The starting design was a 112-residue nanobody modelled against a SET domain-containing protein from Archaea, and it sat side-on, using its framework as well as its CDR loops. Every structure and binding effect described here comes from computational prediction, not from experiment.

Target sequence: MAARYRDRSWLDPRLALLQSSIHGKGLVATQTFRIDEVVIVFGGTLFSKEDIAAGKANNHTLMQVDEDLWLGDPANQPLGKDYFLNHSCDPNLWIADDVTLTARRRIDPGEEVTMDYATHFADPGWTMRNSCNCGSSLCRRIVTGRDWMLKDLQAKYHGHFSRLLNKRIAQVQSAS

Starting nanobody, numbered sequentially rather than by an antibody scheme: EVQLVESGGGLVQAGGSLRLSCVASGITLSDNIMAWYRQPPGNERDWVATILGGRLFYADSVKGRFTVSRDNAKNTLYLQMNSLEPEDTATYYCWDPDNDIWGQGTLVTVSS

In silico complex, binder last:
Amino acid sequence: MAARYRDRSWLDPRLALLQSSIHGKGLVATQTFRIDEVVIVFGGTLFSKEDIAAGKANNHTLMQVDEDLWLGDPANQPLGKDYFLNHSCDPNLWIADDVTLTARRRIDPGEEVTMDYATHFADPGWTMRNSCNCGSSLCRRIVTGRDWMLKDLQAKYHGHFSRLLNKRIAQVQSAS
Amino acid sequence: EVQLVESGGGLVQAGGSLRLSCVASGITLSDNIMAWYRQPPGNERDWVATILGGRLFYADSVKGRFTVSRDNAKNTLYLQMNSLEPEDTATYYCWDPDNDIWGQGTLVTVSS
Repeated sequence: MAARYRDRSWLDPRLALLQSSIHGKGLVATQTFRIDEVVIVFGGTLFSKEDIAAGKANNHTLMQVDEDLWLGDPANQPLGKDYFLNHSCDPNLWIADDVTLTARRRIDPGEEVTMDYATHFADPGWTMRNSCNCGSSLCRRIVTGRDWMLKDLQAKYHGHFSRLLNKRIAQVQSAS
Repeated sequence: EVQLVESGGGLVQAGGSLRLSCVASGITLSDNIMAWYRQPPGNERDWVATILGGRLFYADSVKGRFTVSRDNAKNTLYLQMNSLEPEDTATYYCWDPDNDIWGQGTLVTVSS
């Protein structure tokens, strides 16, 4: 029986960690990625809310994967390369299945790979530290853990949120 | 030592079928990521398909015609190629991303 999640994130070796025009460092394609090609698979250790409260996790690496379950790194580990995946309001990656990121469109060499953090951040109290500087004409500027509730994003990313958020969206949609 | 060996390539008429095999040694076939790529003559290596924990991902150009499967008992990854077109002519490679190991490739030539 295979584990639900990998022990650590996998990133395609054709991604290079370079300076970002968006924020700090970013992950840049060194070769072409085709639409639907798997590019990143998030992994790590599973933590409960109690584990997080006890300081067992590096809070900067956490992704909520179920109602009381977070995937991320233990407090005493160095940051993995996936930490440097930046947000864009017009991303070229999205979630295809749970924690698997695929190319949303063709990605050419030299392009930074990005995702919309709204597709997996679910904490209503969370707000992205810096205003978004992705350059998109549809930029939301302020990115929050409530953004998944926006109807235009639900339509834009249909089926491409985290497993938790796809479930919540389906519940809200069936109730209306 | 991890090795991947592809086989099953050859000459086939357009509309025909081939099944490629990729036999792994030095690892046990598992839920790990495995992929097929191809390199057409004079072109860059291009993604064909990926299998990840029972999930299957295909390039648009092969969707509906190609199927990836894995046989754990034989430690083998397969690529079933149906309705072949001349544009499918390439050397086909299997890839183990976790170990970053490529096979030697197997040539598929599709004639019109």

The binder's Ile33 (CDR1) and Pro97 (CDR3) rested against target Trp10, with nearby Trp95 on target Pro13 and Asp98 in a salt bridge to target Arg6. In CDR2, Thr50, Leu52 and Phe57 covered a patch made of target Val38, Thr100 and Thr102, while Arg55 paired with target Asp97. The framework met the target's charged Arg34 to Glu37 loop and Arg14. This design was the first reference, meaning the best so far, on which each variant was built and against which it was judged.

The first variant combined D31G in CDR1 with R55P in CDR2, and it ranked lower. Binder Asp31 had only grazed target Ala2, and glycine made no lasting contact. Proline at 55 gave up the salt bridge to target Asp97 and hardly reached it, although binder Phe57 picked up target Thr100. The lost charge pair was a plausible cause, but neither change was tested alone.

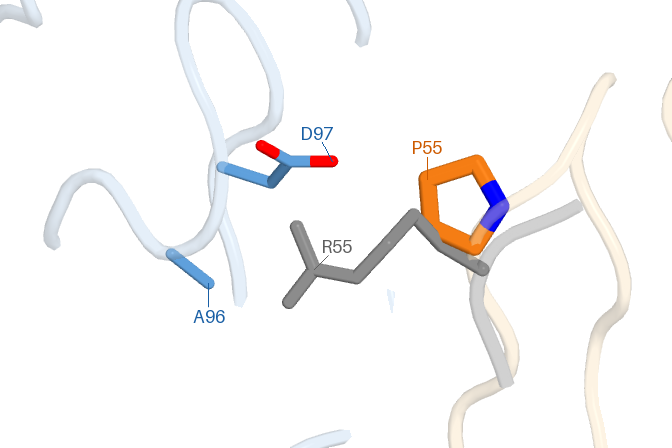
R55P near target Ala96 and Asp97, with the old side chain in gray, the new one in orange and target residues in blue. The close-ups each come from a single predicted structure, whose polar contacts are dashed; the discussion ignores those that don't recur across predictions.

Pairing I33P with D98E was computed to be strongly unfavorable. No reliable binding pose emerged, so there were no new contacts to inspect. Binder Ile33 had lain against target Trp10, and binder Asp98 had paired with target Arg6. Proline may have distorted CDR1, or the longer glutamate may have misplaced the charge.

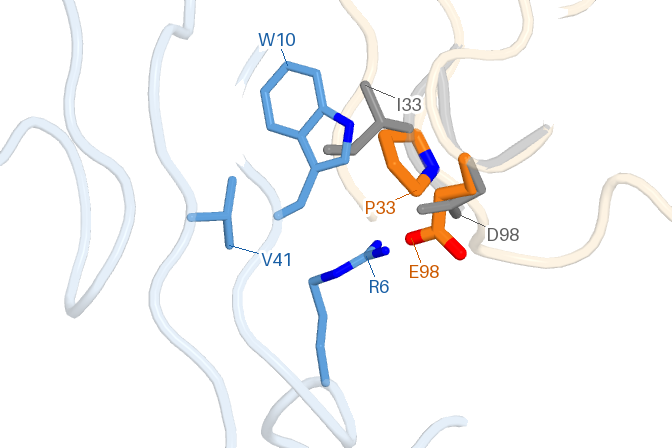
I33P and D98E overlaid on the reference pose, with target Arg6, Trp10 and Val41.

D100W, in CDR3, ranked far lower. The binder's aspartate had just brushed target Pro13, yet with tryptophan there the nanobody could not be placed with confidence. So light a contact did not account for the result, and the bulky ring may have disturbed the loop itself.

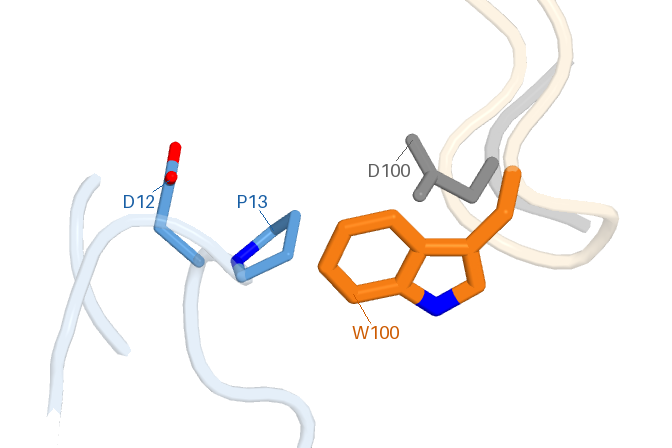
D100W overlaid on the reference pose, beside target Asp12 and Pro13.

In CDR2, L52I ranked lower than the reference. Binder Leu52 had leaned on target Thr100, whereas isoleucine leaned on target Val38. The two side chains are the same size but branch at different points, so shape presumably mattered, though the exchange of partners did not by itself explain the drop.

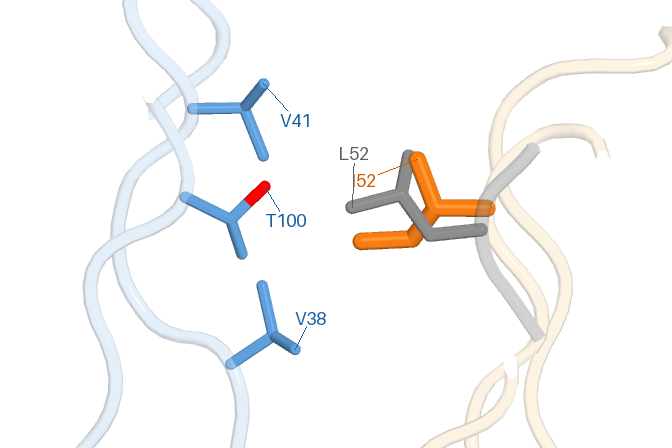
L52I among target Val38, Val41 and Thr100.

D100L came out as strongly unfavorable in the calculation. As with tryptophan, a faint contact with target Pro13 gave way to a complex with no dependable pose. Two quite different hydrophobic residues had now behaved alike, suggesting that the binder's small, charged aspartate helped CDR3 hold its shape.

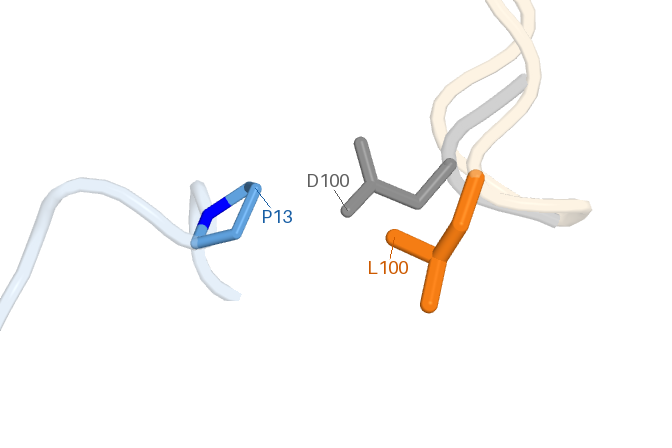
D100L overlaid on the reference pose, next to target Pro13.

With L52V, the design ranked far higher and became the new reference. Binder residue 52 left target Thr100 and nestled against both Val38 and Val41. Its neighbors gained too, with binder Ile33 reaching target Val41 and binder Phe57 reaching target Thr100. Isoleucine shares valine's branching and had not helped, so the likely advantage was valine's smaller size, which could let this whole face settle closer to the target's hydrophobic strand.

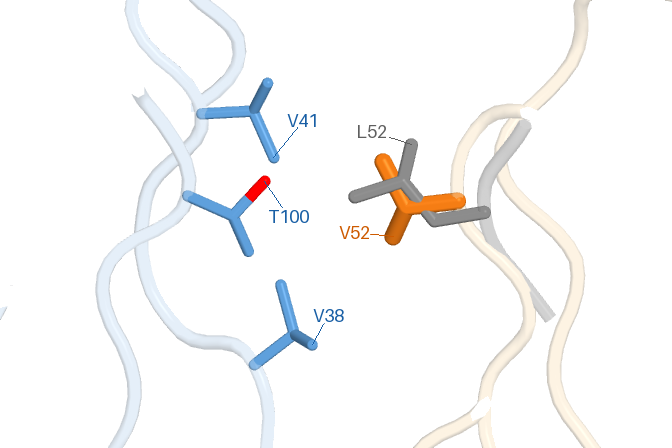
L52V with target Val38, Val41 and Thr100.

On that Val52 background, I33V together with D100N ranked far lower. Binder Ile33 had by now been touching target Arg6, Trp10 and Val41, and valine kept only Trp10. Asparagine at binder position 100 also lost the marginal contact with target Pro13. This variant alone could not apportion the cost.

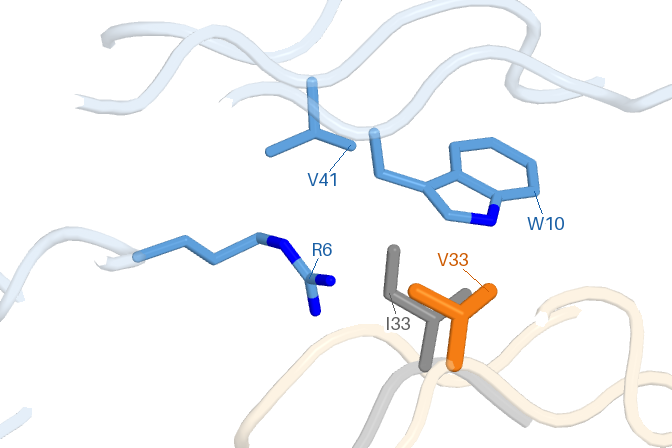
I33V, from the variant also carrying D100N, with target Arg6, Trp10 and Val41.

I33V by itself was also computed to be strongly unfavorable. Again the shorter side chain held target Trp10 and let go of Arg6 and Val41. Removing one methyl group was therefore enough for a large drop in this setting, probably by loosening the packing, and the effect of D100N remained unknown.

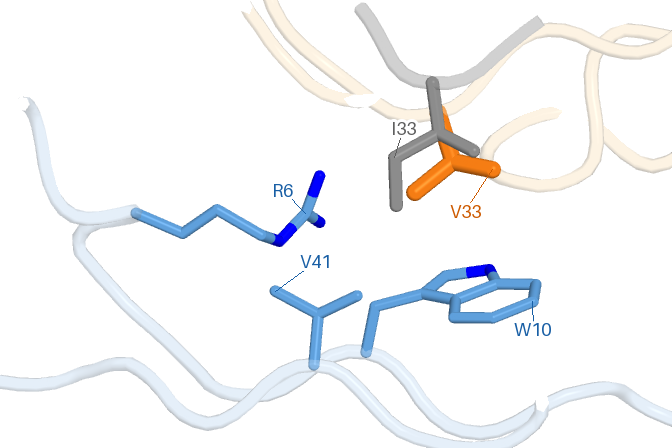
I33V alone, facing target Arg6, Trp10 and Val41.

The CDR3 pair D98N and D100N ranked far below the reference. Binder Asp98 had formed the salt bridge to target Arg6, and binder Asp100 had skimmed target Pro13, but the variant had no trustworthy pose. Asparagine keeps roughly the shape of aspartate without its charge, which pointed to a need for negative charge in this loop without showing at which position.

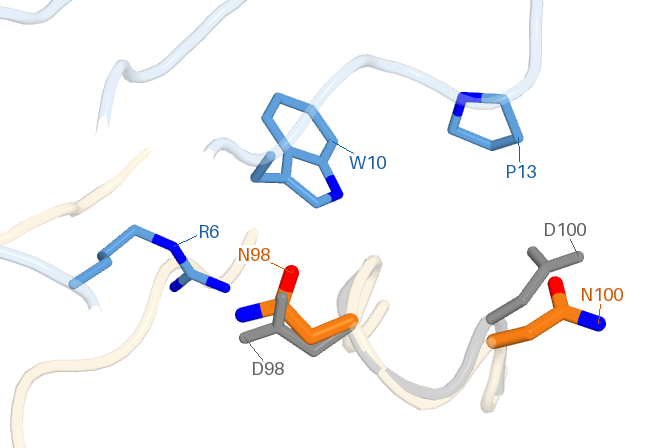
D98N and D100N overlaid on the reference pose, with target Arg6, Trp10 and Pro13.

F57L was computed to be highly unfavorable. The binder's phenyl ring had spread across target Val38, Ala96, Thr100 and Thr102, and with leucine no convincing complex was predicted. Leucine is hydrophobic too, so the patch seemed to need the breadth of a flat ring.

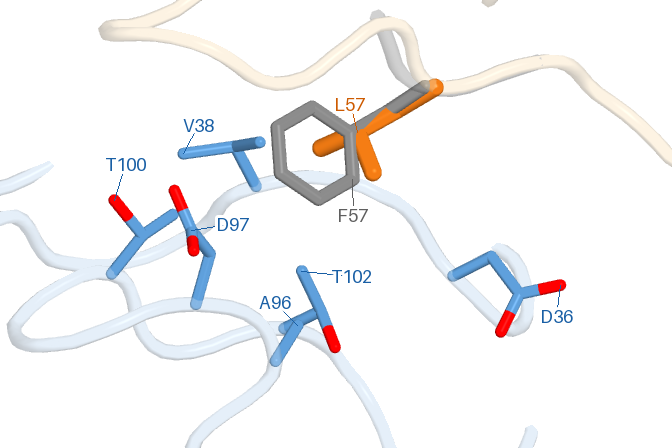
F57L overlaid on the reference pose, with target Val38, Ala96, Thr100 and Thr102.

Two tyrosines in CDR2, V52Y and R55Y, left the design ranked far lower. Binder Val52 had fitted against target Val38 and Val41, and binder Arg55 had paired with target Asp97, but the variant's placement was too uncertain to assign contacts. Crowding at 52 would fit the earlier preference for a small residue, although losing the positive charge at 55 could have mattered as much.

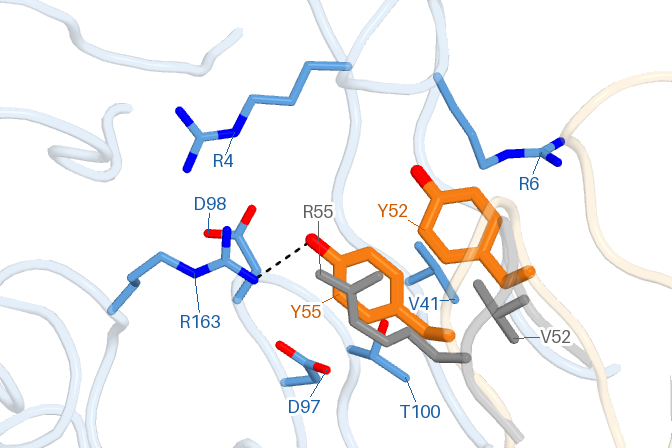
V52Y and R55Y, with target residues including Val41, Asp97 and Thr100.

T28D, in CDR1, ranked about level with the reference and was not kept. Neither threonine nor aspartate made a persistent contact with the target, so the added charge apparently had nothing to act on.

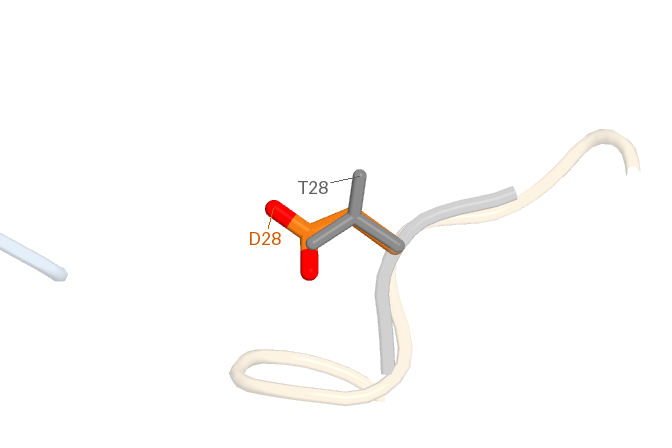
T28D, with no target residue close enough to be drawn.

Combining F57K in CDR2 with W95M in CDR3 was computed to be very unfavorable. Binder Phe57 had covered the patch around target Val38, and binder Trp95 had lain against target Trp10 and Pro13. With flexible chains replacing both rings, no well-defined pose was found. Lysine would also bring a charge onto a largely nonpolar contact, but the two effects could not be separated.

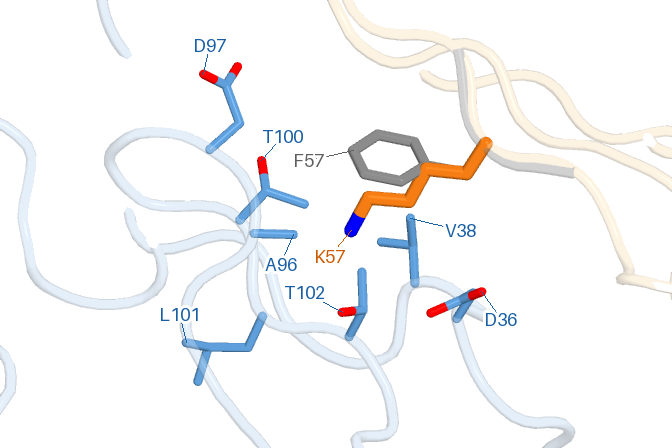
F57K, from the variant also carrying W95M, overlaid on the reference pose near target Val38, Ala96, Thr100 and Thr102.

I33V with P97G ranked higher, and both changes were carried into a new reference. Binder Val33 again touched only target Trp10. Where binder Pro97 had simply rested on that tryptophan, glycine formed a backbone hydrogen bond to it. Binder Asp31 also gained a backbone hydrogen bond to target Arg6, and binder Asp100 settled onto target Pro13.

Since I33V alone had been so costly, P97G evidently made the difference, perhaps because removing the proline ring let CDR3 lie closer. Glycine was not tested alone, so whether it needed Val33 stayed open.

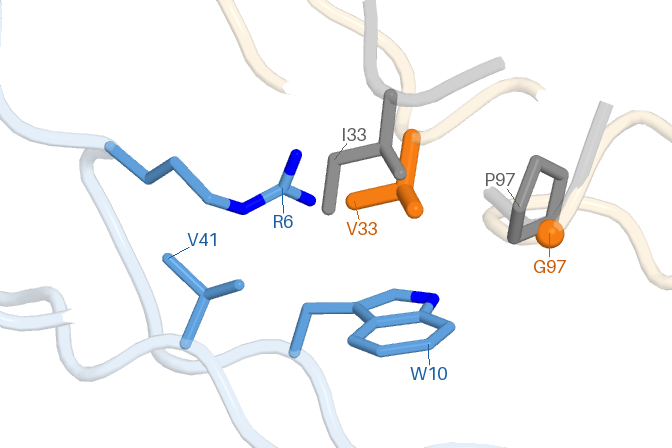
I33V and P97G, with target Arg6, Trp10 and Val41.

The reversion V33I, combined with F57L, ranked lower. Isoleucine now reached only target Trp10, just as valine had. Leucine kept target Val38 but lost Thr100 and Thr102. Binder Val52 also came away from target Val38 and Val41, and binder Asp31 lost its hydrogen bond to target Arg6. The earlier F57L result made leucine the likelier cause, though isoleucine may have contributed.

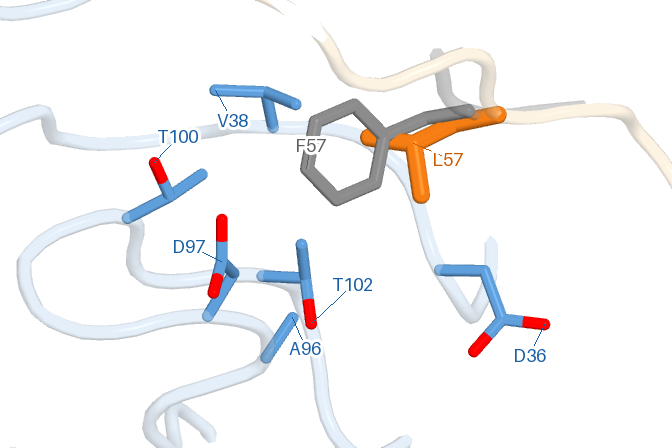
F57L, from the variant also carrying V33I, with target Val38, Ala96, Thr100 and Thr102.

G97N was computed to be strongly unfavorable. Binder Gly97 had hydrogen-bonded to target Trp10 through its backbone, and the asparagine variant yielded no credible pose. There may have been no room for its side chain, or the loop may have needed a conformation that glycine adopts more easily.

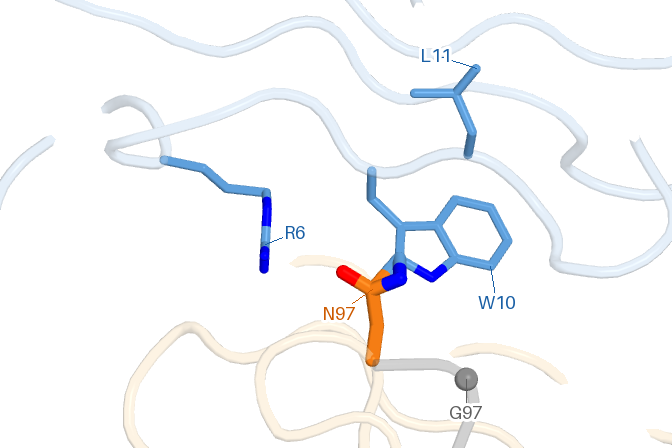
G97N overlaid on the reference pose, near target Arg6, Trp10 and Leu11.

The best design overall carried I33V, L52V and P97G. It ranked far higher than the start, and its interface was predicted with confidence.

Final sequence: EVQLVESGGGLVQAGGSLRLSCVASGITLSDNVMAWYRQPPGNERDWVATIVGGRLFYADSVKGRFTVSRDNAKNTLYLQMNSLEPEDTATYYCWDGDNDIWGQGTLVTVSS

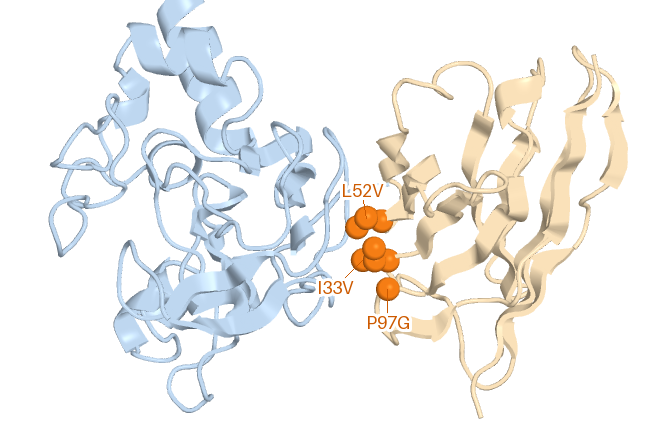
The final complex, with the target in pale blue, the binder in pale orange and the side chains that differ from the start as orange spheres.

For this target, the predictions favored close fit at two neighboring patches. On the strands, that meant a compact valine at binder position 52 against target Val38 and Val41, and a broad aromatic ring at 57 across target Val38, Thr100 and Thr102. Around target Trp10 and Pro13, it meant glycine at binder position 97, with Trp95 retained and a branched hydrophobic residue at 33. Valine served at 33 only alongside Gly97.

The favored designs also kept their charge pairs, with binder Arg55 on target Asp97 and binder Asp98 on target Arg6, and in the final model binder Asp31 on target Arg4. None of these was tested in isolation. The framework contacts were never varied: binder Tyr37 hydrogen-bonded to target Arg14 and Glu37, Trp47 lay along the charged loop, and Asp46 and Lys63 paired with target Arg34 and Asp36, respectively. Binder Asp60 remained close to the like charge of target Asp36.

The predictions argued against residues larger than valine at binder position 52, losing the ring at 57, asparagine at 97, hydrophobic replacements for Asp100, and neutralizing both CDR3 aspartates at 98 and 100.